Pairing a minibinder with a beta strand of a DUF3467 protein

An exposed beta strand offers backbone hydrogen bonds to almost any strand that lines up beside it, so a selective partner must also recognize the side chains around it. This was the problem posed by a DUF3467 domain-containing protein from Chitinivorax, whose site mixed polar, acidic and hydrophobic groups.

The target sequence, possibly one domain of the protein, was: MEPKSKSNPAGTFETDRRERRYANHLQVGYNHAEFLLDFGQLYEDSTGPLIHTRLVTGPEQLKAMTQLMQRCVEEYEDKYGLIDSPLEH

The starting design was a 65-residue minibinder: GKITKSTRNVKPDLSDPERIKHLAKALIKYEGFTKEEIKAMSEKELKKVLQEKFSPLYYLTMTVQ

Predicted complex (target, then binder):
């Protein structure tokens, strides 16, 4: 992404005003054509997660993103040790 | 965290031409439409078909704390 000095017209942007949002909750919807990713955050003292980011992508793109994320986890574990798994199943 | 599953109907937001193009290709690939049939549709009719065919979703949900 290339930063520009002002604003991003039409939302194509890479500027410095975007803050990162913490996500510890994910809902994934799919059908034959698409995947929907809904990210949210459960605060320690809240009654439930709030969805703050919704994305849509295609199956090929999602598969590639999953492979990238898995590669990053593997590299992290090689450098810093195994991540405790939060899932029971 | 646990994974839970459900089904939902969520109508696609069809404001992005790239999403419309992707879904129109999926009509041809998966729903038996031809390129000629797609080309013959008005924009309004195409959007209606896309919303009908691609609203059903399988959902999986997980939280990690």
């Amino acid at each position: 992404m290339e930063p520009k000095s002002k604003s991003n017209p039409a939302g194509t942007f890479e500027t410095d005003r975007r803050e990162r949002r913490y996500a510890n909750h994910l809902q994934v919807g799919y059908n034959h054509a698409e995947f929907l990713l809904d990210f949210g955050q459960l605060y320690e003292d809240s009654t439930g997660p709030l969805i703050h980011t919704r994305l849509v992508t295609g199956p090929e793109q999602l598969k590639a993103m999953t492979q990238l994320m898995q590669r990053c986890v593997e590299e992290y574990e090689d450098k810093y040790g195994l991540i405790d798994s939060p899932l029971e199943h | 965290g646990k994974i839970t599953k459900s089904t939902r109907n969520v109508k696609p937001d069809l404001s992005d031409p790239e999403r419309i193009k992707h879904l129109a290709k999926a009509l041809i690939k998966y729903e038996g439409f031809t390129k000629e049939e797609i080309k013959a549709m008005s924009e309004k009719e195409l959007k209606k078909v896309l919303q009908e065919k691609f609203s059903p979703l399988y959902y999986l949900t997980m939280t990690v704390q």

All structures and changes in binding described here were computed, and none was measured. In the starting model, the binder's second strand ran antiparallel to the target, with residues 58, 60 and 62 hydrogen-bonded through their backbones to target Y30, V28 and L26. The binder's first helix lay against target H32, A33 and E34.

The first variant carried Y58->I in the binder's second strand, where tyrosine had both paired with the backbone of target Y30 and rested against that residue. Provided isoleucine was present, the binder's hold was predicted to tighten. The contacts stayed the same and did not explain the gain, although side chains that branch at the beta carbon, as isoleucine does, generally favor an extended strand. The mutation was carried forward.

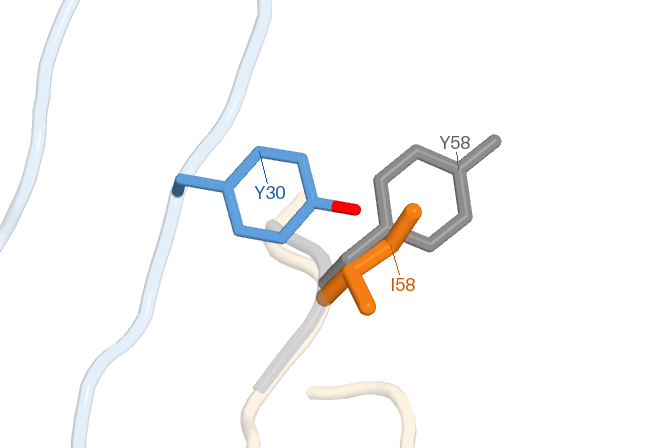
Binder mutation Y58->I beside target Y30, with the old side chain in gray, the new one in orange and the target in blue. Each close-up shows one of several predicted models, with close polar atoms joined by dashes; the discussion ignores those that don't recur across predictions.

R19->K and L23->W were made together in the binder's first helix. R19 had formed a salt bridge with target E34 and touched target V56, while L23 also leaned on that glutamate. Due to this pair, the modelled interaction was severely undermined, and both mutations were dropped. The binder could no longer be placed reliably on the target. A shorter cation or a bulky indole might each have disturbed the fit around target E34.

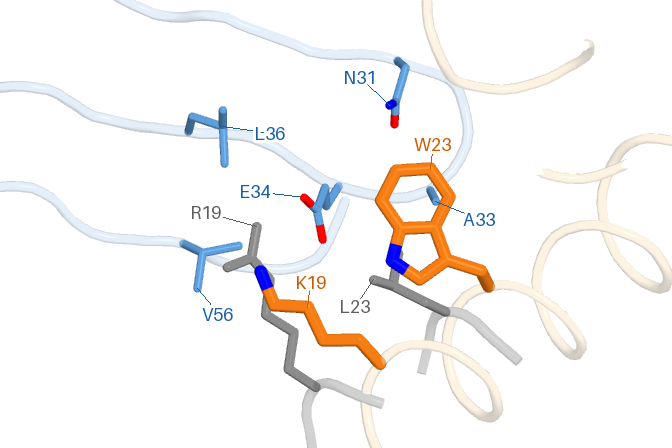
Binder mutations R19->K and L23->W, with target N31, A33, E34, L36 and V56.

The next variant combined Y30->N in the binder's helix with V64->H in its tail. Binder Y30 had touched target H32, and V64 had paired with the backbone of target N24 while touching target P86. Predicted binding was on par with the best design so far, and neither mutation was kept. The asparagine still reached target H32, as binder E31 and F54 now did, while the histidine lay against target L42 instead of the valine's partners. Gains and losses may have cancelled.

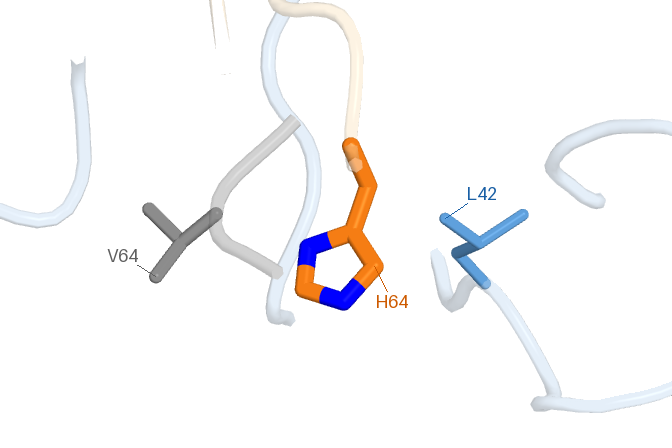
Binder mutation V64->H near target L42, with the old binder laid onto the new pose.

Y59->W changed the middle of the binder's pairing strand. The tyrosine had lain across target Q27, V28, G29 and D38, hydrogen-bonding to the aspartate. With tryptophan present, the computed hold tightened greatly. The indole gave up that hydrogen bond but covered the same residues and extended to target L36. Because glycine has no side chain, target G29 probably left a shallow hollow that the larger ring filled more completely. W59 joined I58 in the best design so far.

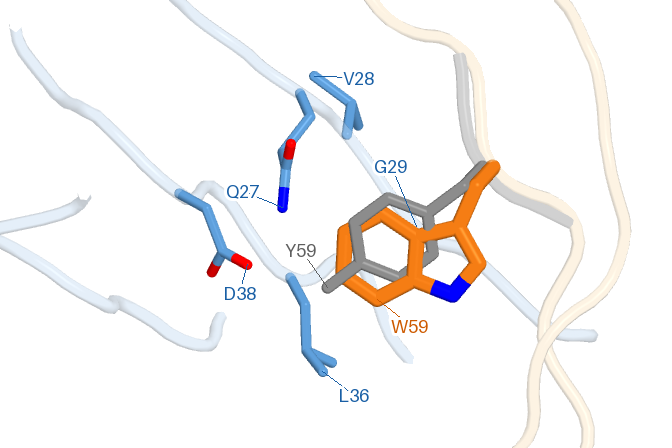
Binder mutation Y59->W, with target Q27, V28, G29, L36 and D38.

In the binder's helix, R19->D was paired with H22->K. The arginine had engaged target E34 and V56, and the histidine had touched E34 and hydrogen-bonded to the backbone of target A33. Owing to these mutations, the predicted interaction was much weaker, and they were discarded. Neither new residue kept a lasting contact with the target, and contacts shifted along the strand as well. Replacing a cation with a carboxylate near target E34 plausibly turned attraction into repulsion, though the lysine may have contributed.

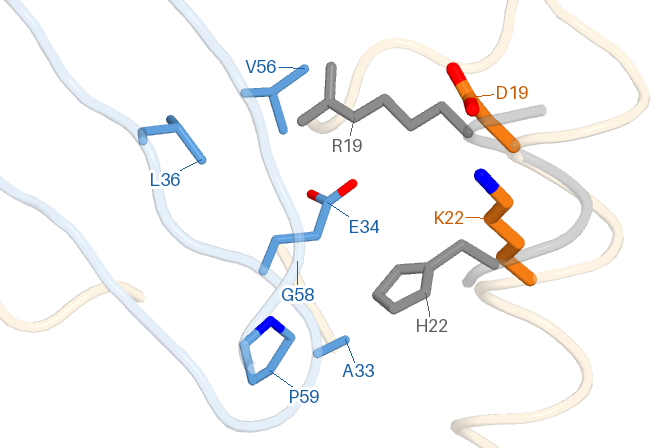
Binder mutations R19->D and H22->K, with target residues including A33, E34 and V56.

F33->Y added a hydroxyl to a binder loop residue that had no persistent contact with the target. This variant was expected to bind about as well as the best design so far, and it was not retained. The tyrosine likewise stayed out of the interface, which presumably explained the indifference.

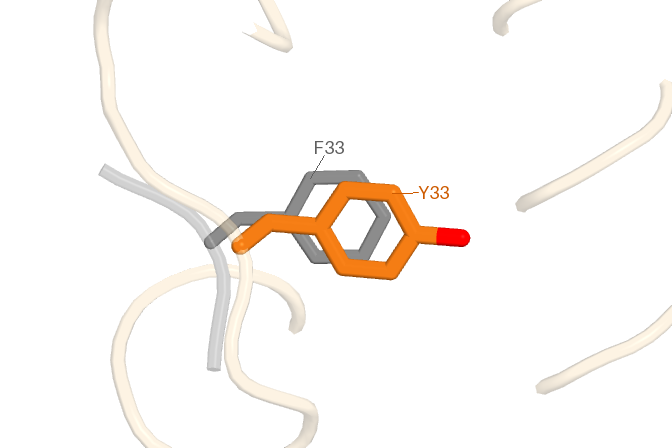
Binder mutation F33->Y, with no target residue near enough to be drawn.

P56->E altered the start of the binder's second strand, where the proline backbone accepted a hydrogen bond from target N31. With glutamate in place, the modelled hold stayed about the same, and the best design so far kept its proline. The hydrogen bond persisted, as suited a contact made by the main chain, and neighboring binder L57 gained a contact with target G29 without evident benefit.

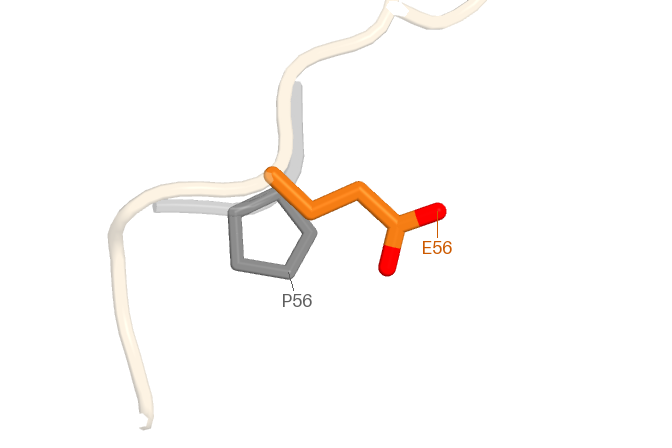
Binder mutation P56->E, with no target residue close enough to appear.

G1->I and M62->S were then combined. The binder's terminal glycine had made a backbone hydrogen bond with target E88, while M62 had paired with the backbone of target L26 and nestled among target H25, L26 and L87. Due to the two mutations, the computed interaction was undermined, and they were set aside. The new isoleucine touched target L87, but binder I3 lost that contact, and the serine only grazed target H25 and L26. Removing methionine's long nonpolar side chain may have loosened this end of the strand, although its effect was not isolated.

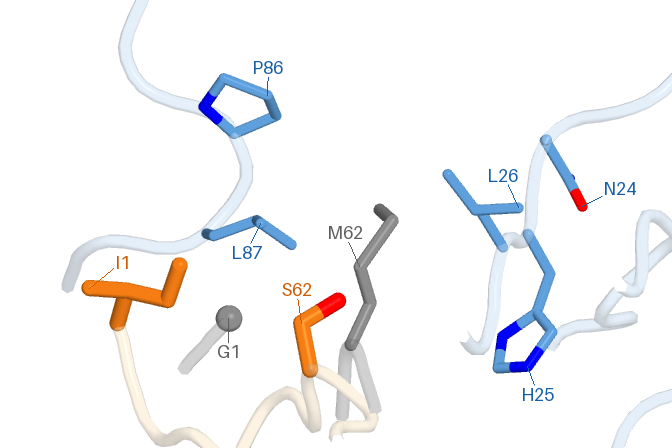
Binder mutations G1->I and M62->S, with target N24, H25, L26, P86 and L87.

Another variant joined P56->E to L57->F. Binder P56 had bonded through its backbone to target N31, and L57 had touched target Y30, N31 and L36. The variant was predicted to bind more strongly than the best design so far, and both mutations were carried forward. E56 preserved the backbone bond, while F57 added target G29 and E34 to the leucine's partners. Binder R19 ceased to press against target E34 but kept its salt bridge. Since P56->E alone had been neutral, the gain probably came from the broader aromatic face at position 57.

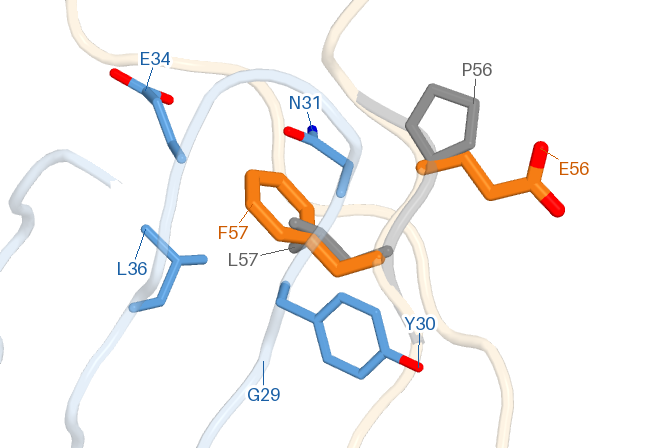
Binder mutations P56->E and L57->F, with target G29, Y30, N31, E34 and L36.

F57->L was next tried with T61->K. The binder's phenylalanine had spanned target G29, Y30, N31, E34 and L36, and its threonine had rested on target Q27. Provided both mutations were present, the hold was expected to loosen, so neither was adopted. The lysine still touched target Q27, but the leucine fell short of target N31 and E34, although binder H22 gained a contact with that glutamate. This agreed with a preference for a ring at position 57, without excluding a cost from the lysine.

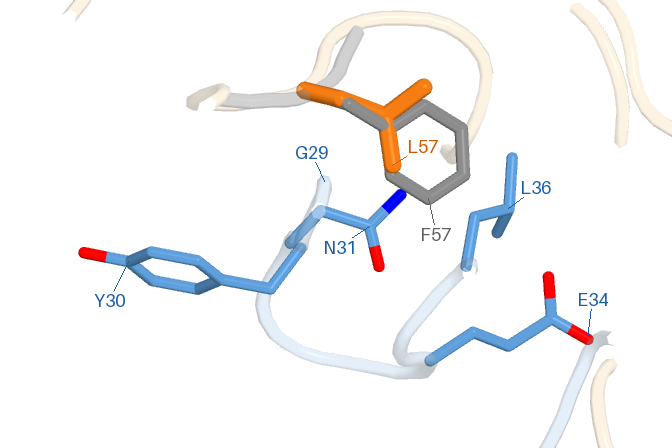
Binder mutation F57->L, with target G29, Y30, N31, E34 and L36.

R19->W replaced the binder arginine that formed a salt bridge with target E34 and lay against target V56. Due to this single mutation, the predicted interaction was badly undermined, and arginine was retained. Tryptophan still touched the valine but had no charge to offer the glutamate, suggesting that nonpolar contact could not stand in for the ion pair.

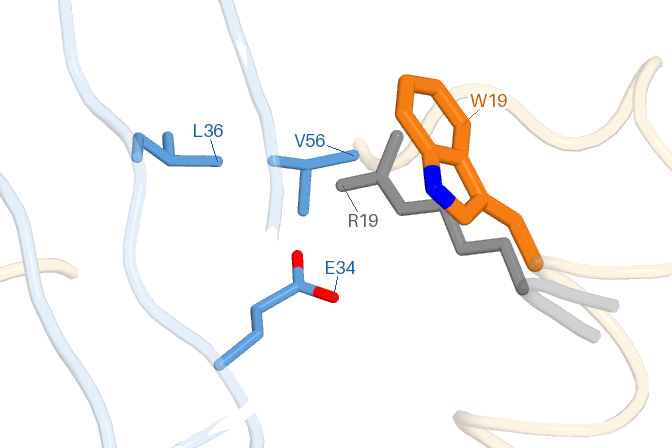
Binder mutation R19->W, with target E34, L36 and V56.

W59->D exchanged the binder's indole, which had covered target Q27, V28, G29, L36 and D38, for a small acid. This variant was computed to bind far more weakly than the best design so far and was rejected. The aspartate hydrogen-bonded to target Q27 and the backbone of G29, binder R8 gained a salt bridge with target D38, and binder L60 reached target Y30. These additions apparently could not repay the loss of the ring's broad coverage, perhaps because polar groups must shed water before they can pair.

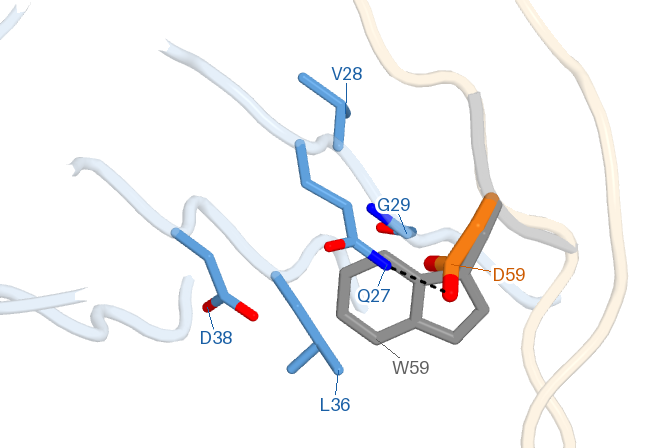
Binder mutation W59->D, with target Q27, V28, G29, L36 and D38.

L23->F in the binder's helix was combined with L60->M in its strand. L23 had leaned on target E34, and L60 had paired with the backbone of target V28. With both present, the modelled hold loosened sharply, and the leucines were kept. The phenylalanine touched target A33 and E34, and the methionine preserved the backbone pairing, so the contacts did not account for the loss.

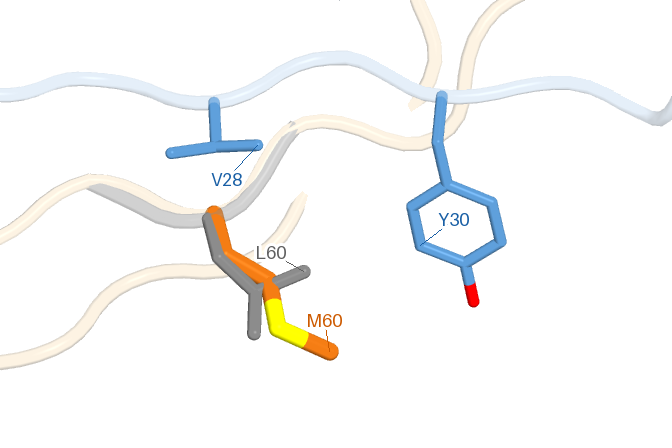
Binder mutation L60->M, with target V28 and Y30.

R19->A and A26->L both fell in the binder's helix, where the arginine had engaged target E34 and V56 and the alanine had just brushed target A33. As a result of the pair, the predicted interaction was greatly weakened, and neither was carried forward. No dependable arrangement of the complex emerged. Removal of the salt bridge was a likely cause, possibly compounded by crowding from the leucine.

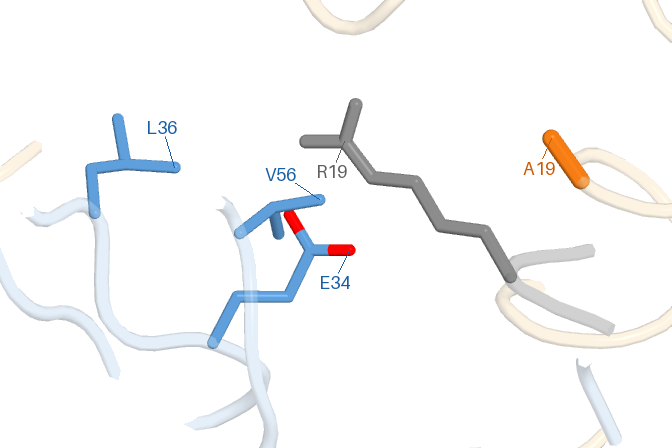
Binder mutation R19->A, with target E34, L36 and V56.

R19->K was then made alone, changing the cation at the binder position that met target E34 and V56. The variant was expected to bind much more weakly than the best design so far, and it was dropped. Lysine still formed the salt bridge but lost the contact with the valine. Charge alone therefore seemed insufficient. Lysine and tryptophan had each preserved only part of what arginine did, whereas its length and flat guanidinium group probably let it serve both partners.

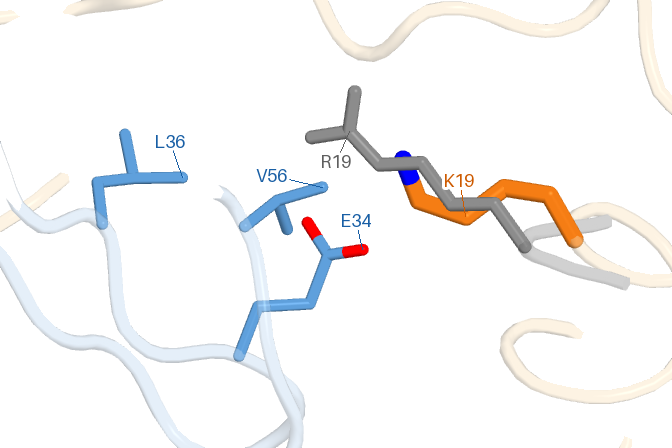
Binder mutation R19->K, with target E34, L36 and V56.

H22->Q was paired with E56->T. Binder H22 had hydrogen-bonded to the backbone of target A33, and the backbone of E56 to target N31. With these mutations present, the computed hold was essentially unchanged, and they were not taken up. The threonine maintained its backbone bond, while the glutamine found no stable partner on the target, which suggested that the histidine's bond was dispensable.

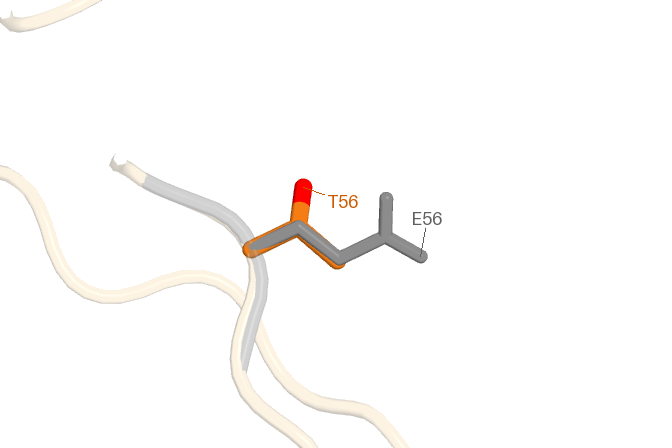
Binder mutation E56->T, with the old binder laid onto the new pose and no target residue near enough to be drawn.

E56->D shortened the acidic side chain of the binder residue whose backbone bonded to target N31. The modelled interaction was undisturbed by the mutation, and glutamate stayed. Aspartate made the same bond, as proline and threonine had, so the target appeared to recognize mainly the backbone here.

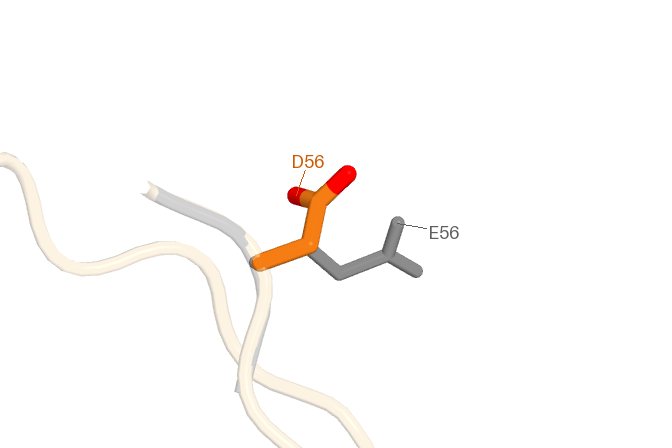
Binder mutation E56->D, with no target residue close enough to be shown.

I58->T placed a hydroxyl on the binder residue that paired with and rested against target Y30. This variant was predicted to bind on par with the best design so far and was not kept. Threonine preserved the contacts. It shares isoleucine's beta branch, hinting that shape mattered more here than hydrophobicity.

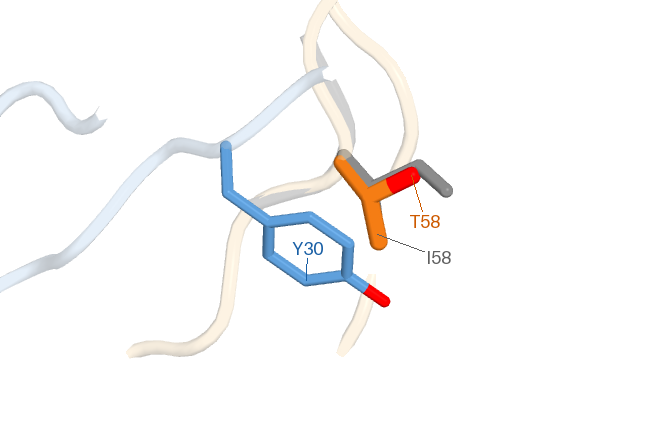
Binder mutation I58->T beside target Y30.

I58->V trimmed a carbon from the same binder residue opposite target Y30. Provided valine was present, the hold was expected to remain about the same, and isoleucine was left in place. The backbone pairing and side-chain contact again survived. The similar showing of isoleucine, threonine and valine, together with isoleucine's advantage over tyrosine, was consistent with beta branching steadying the strand.

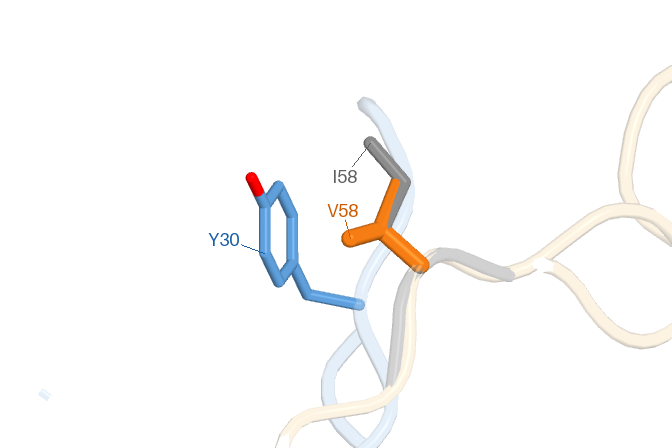
Binder mutation I58->V beside target Y30.

The best design overall carried P56->E, L57->F, Y58->I and Y59->W. It had a confidently modelled interface and was predicted to bind far more strongly than the starting design.

Its sequence was: GKITKSTRNVKPDLSDPERIKHLAKALIKYEGFTKEEIKAMSEKELKKVLQEKFSEFIWLTMTVQ

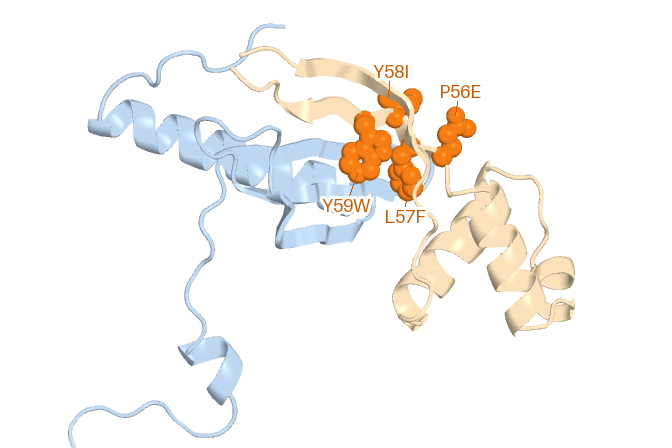
The whole final complex, with the target in pale blue, the binder in pale orange and the side chains that differ from the start as orange spheres.

Taken together, the predictions favored a binder strand paired with the backbone of target L26, V28 and Y30, with broad aromatic side chains over target G29 and L36. Tryptophan at binder position 59 gave the largest gain, phenylalanine was preferred at 57, and a beta-branched residue suited position 58 between them. On the binder's helix, they favored arginine at 19, reaching both target E34 and V56. Binder position 56 tolerated varied side chains, and 33 accepted either aromatic residue tried.

The predictions argued against replacing binder R19, even with lysine, and against trading the ring at 59 for a small acid. Variants with larger residues at binder positions 23 or 26, methionine at 60 or serine at 62 also lost predicted affinity, but each carried a second mutation, so those warnings were less certain.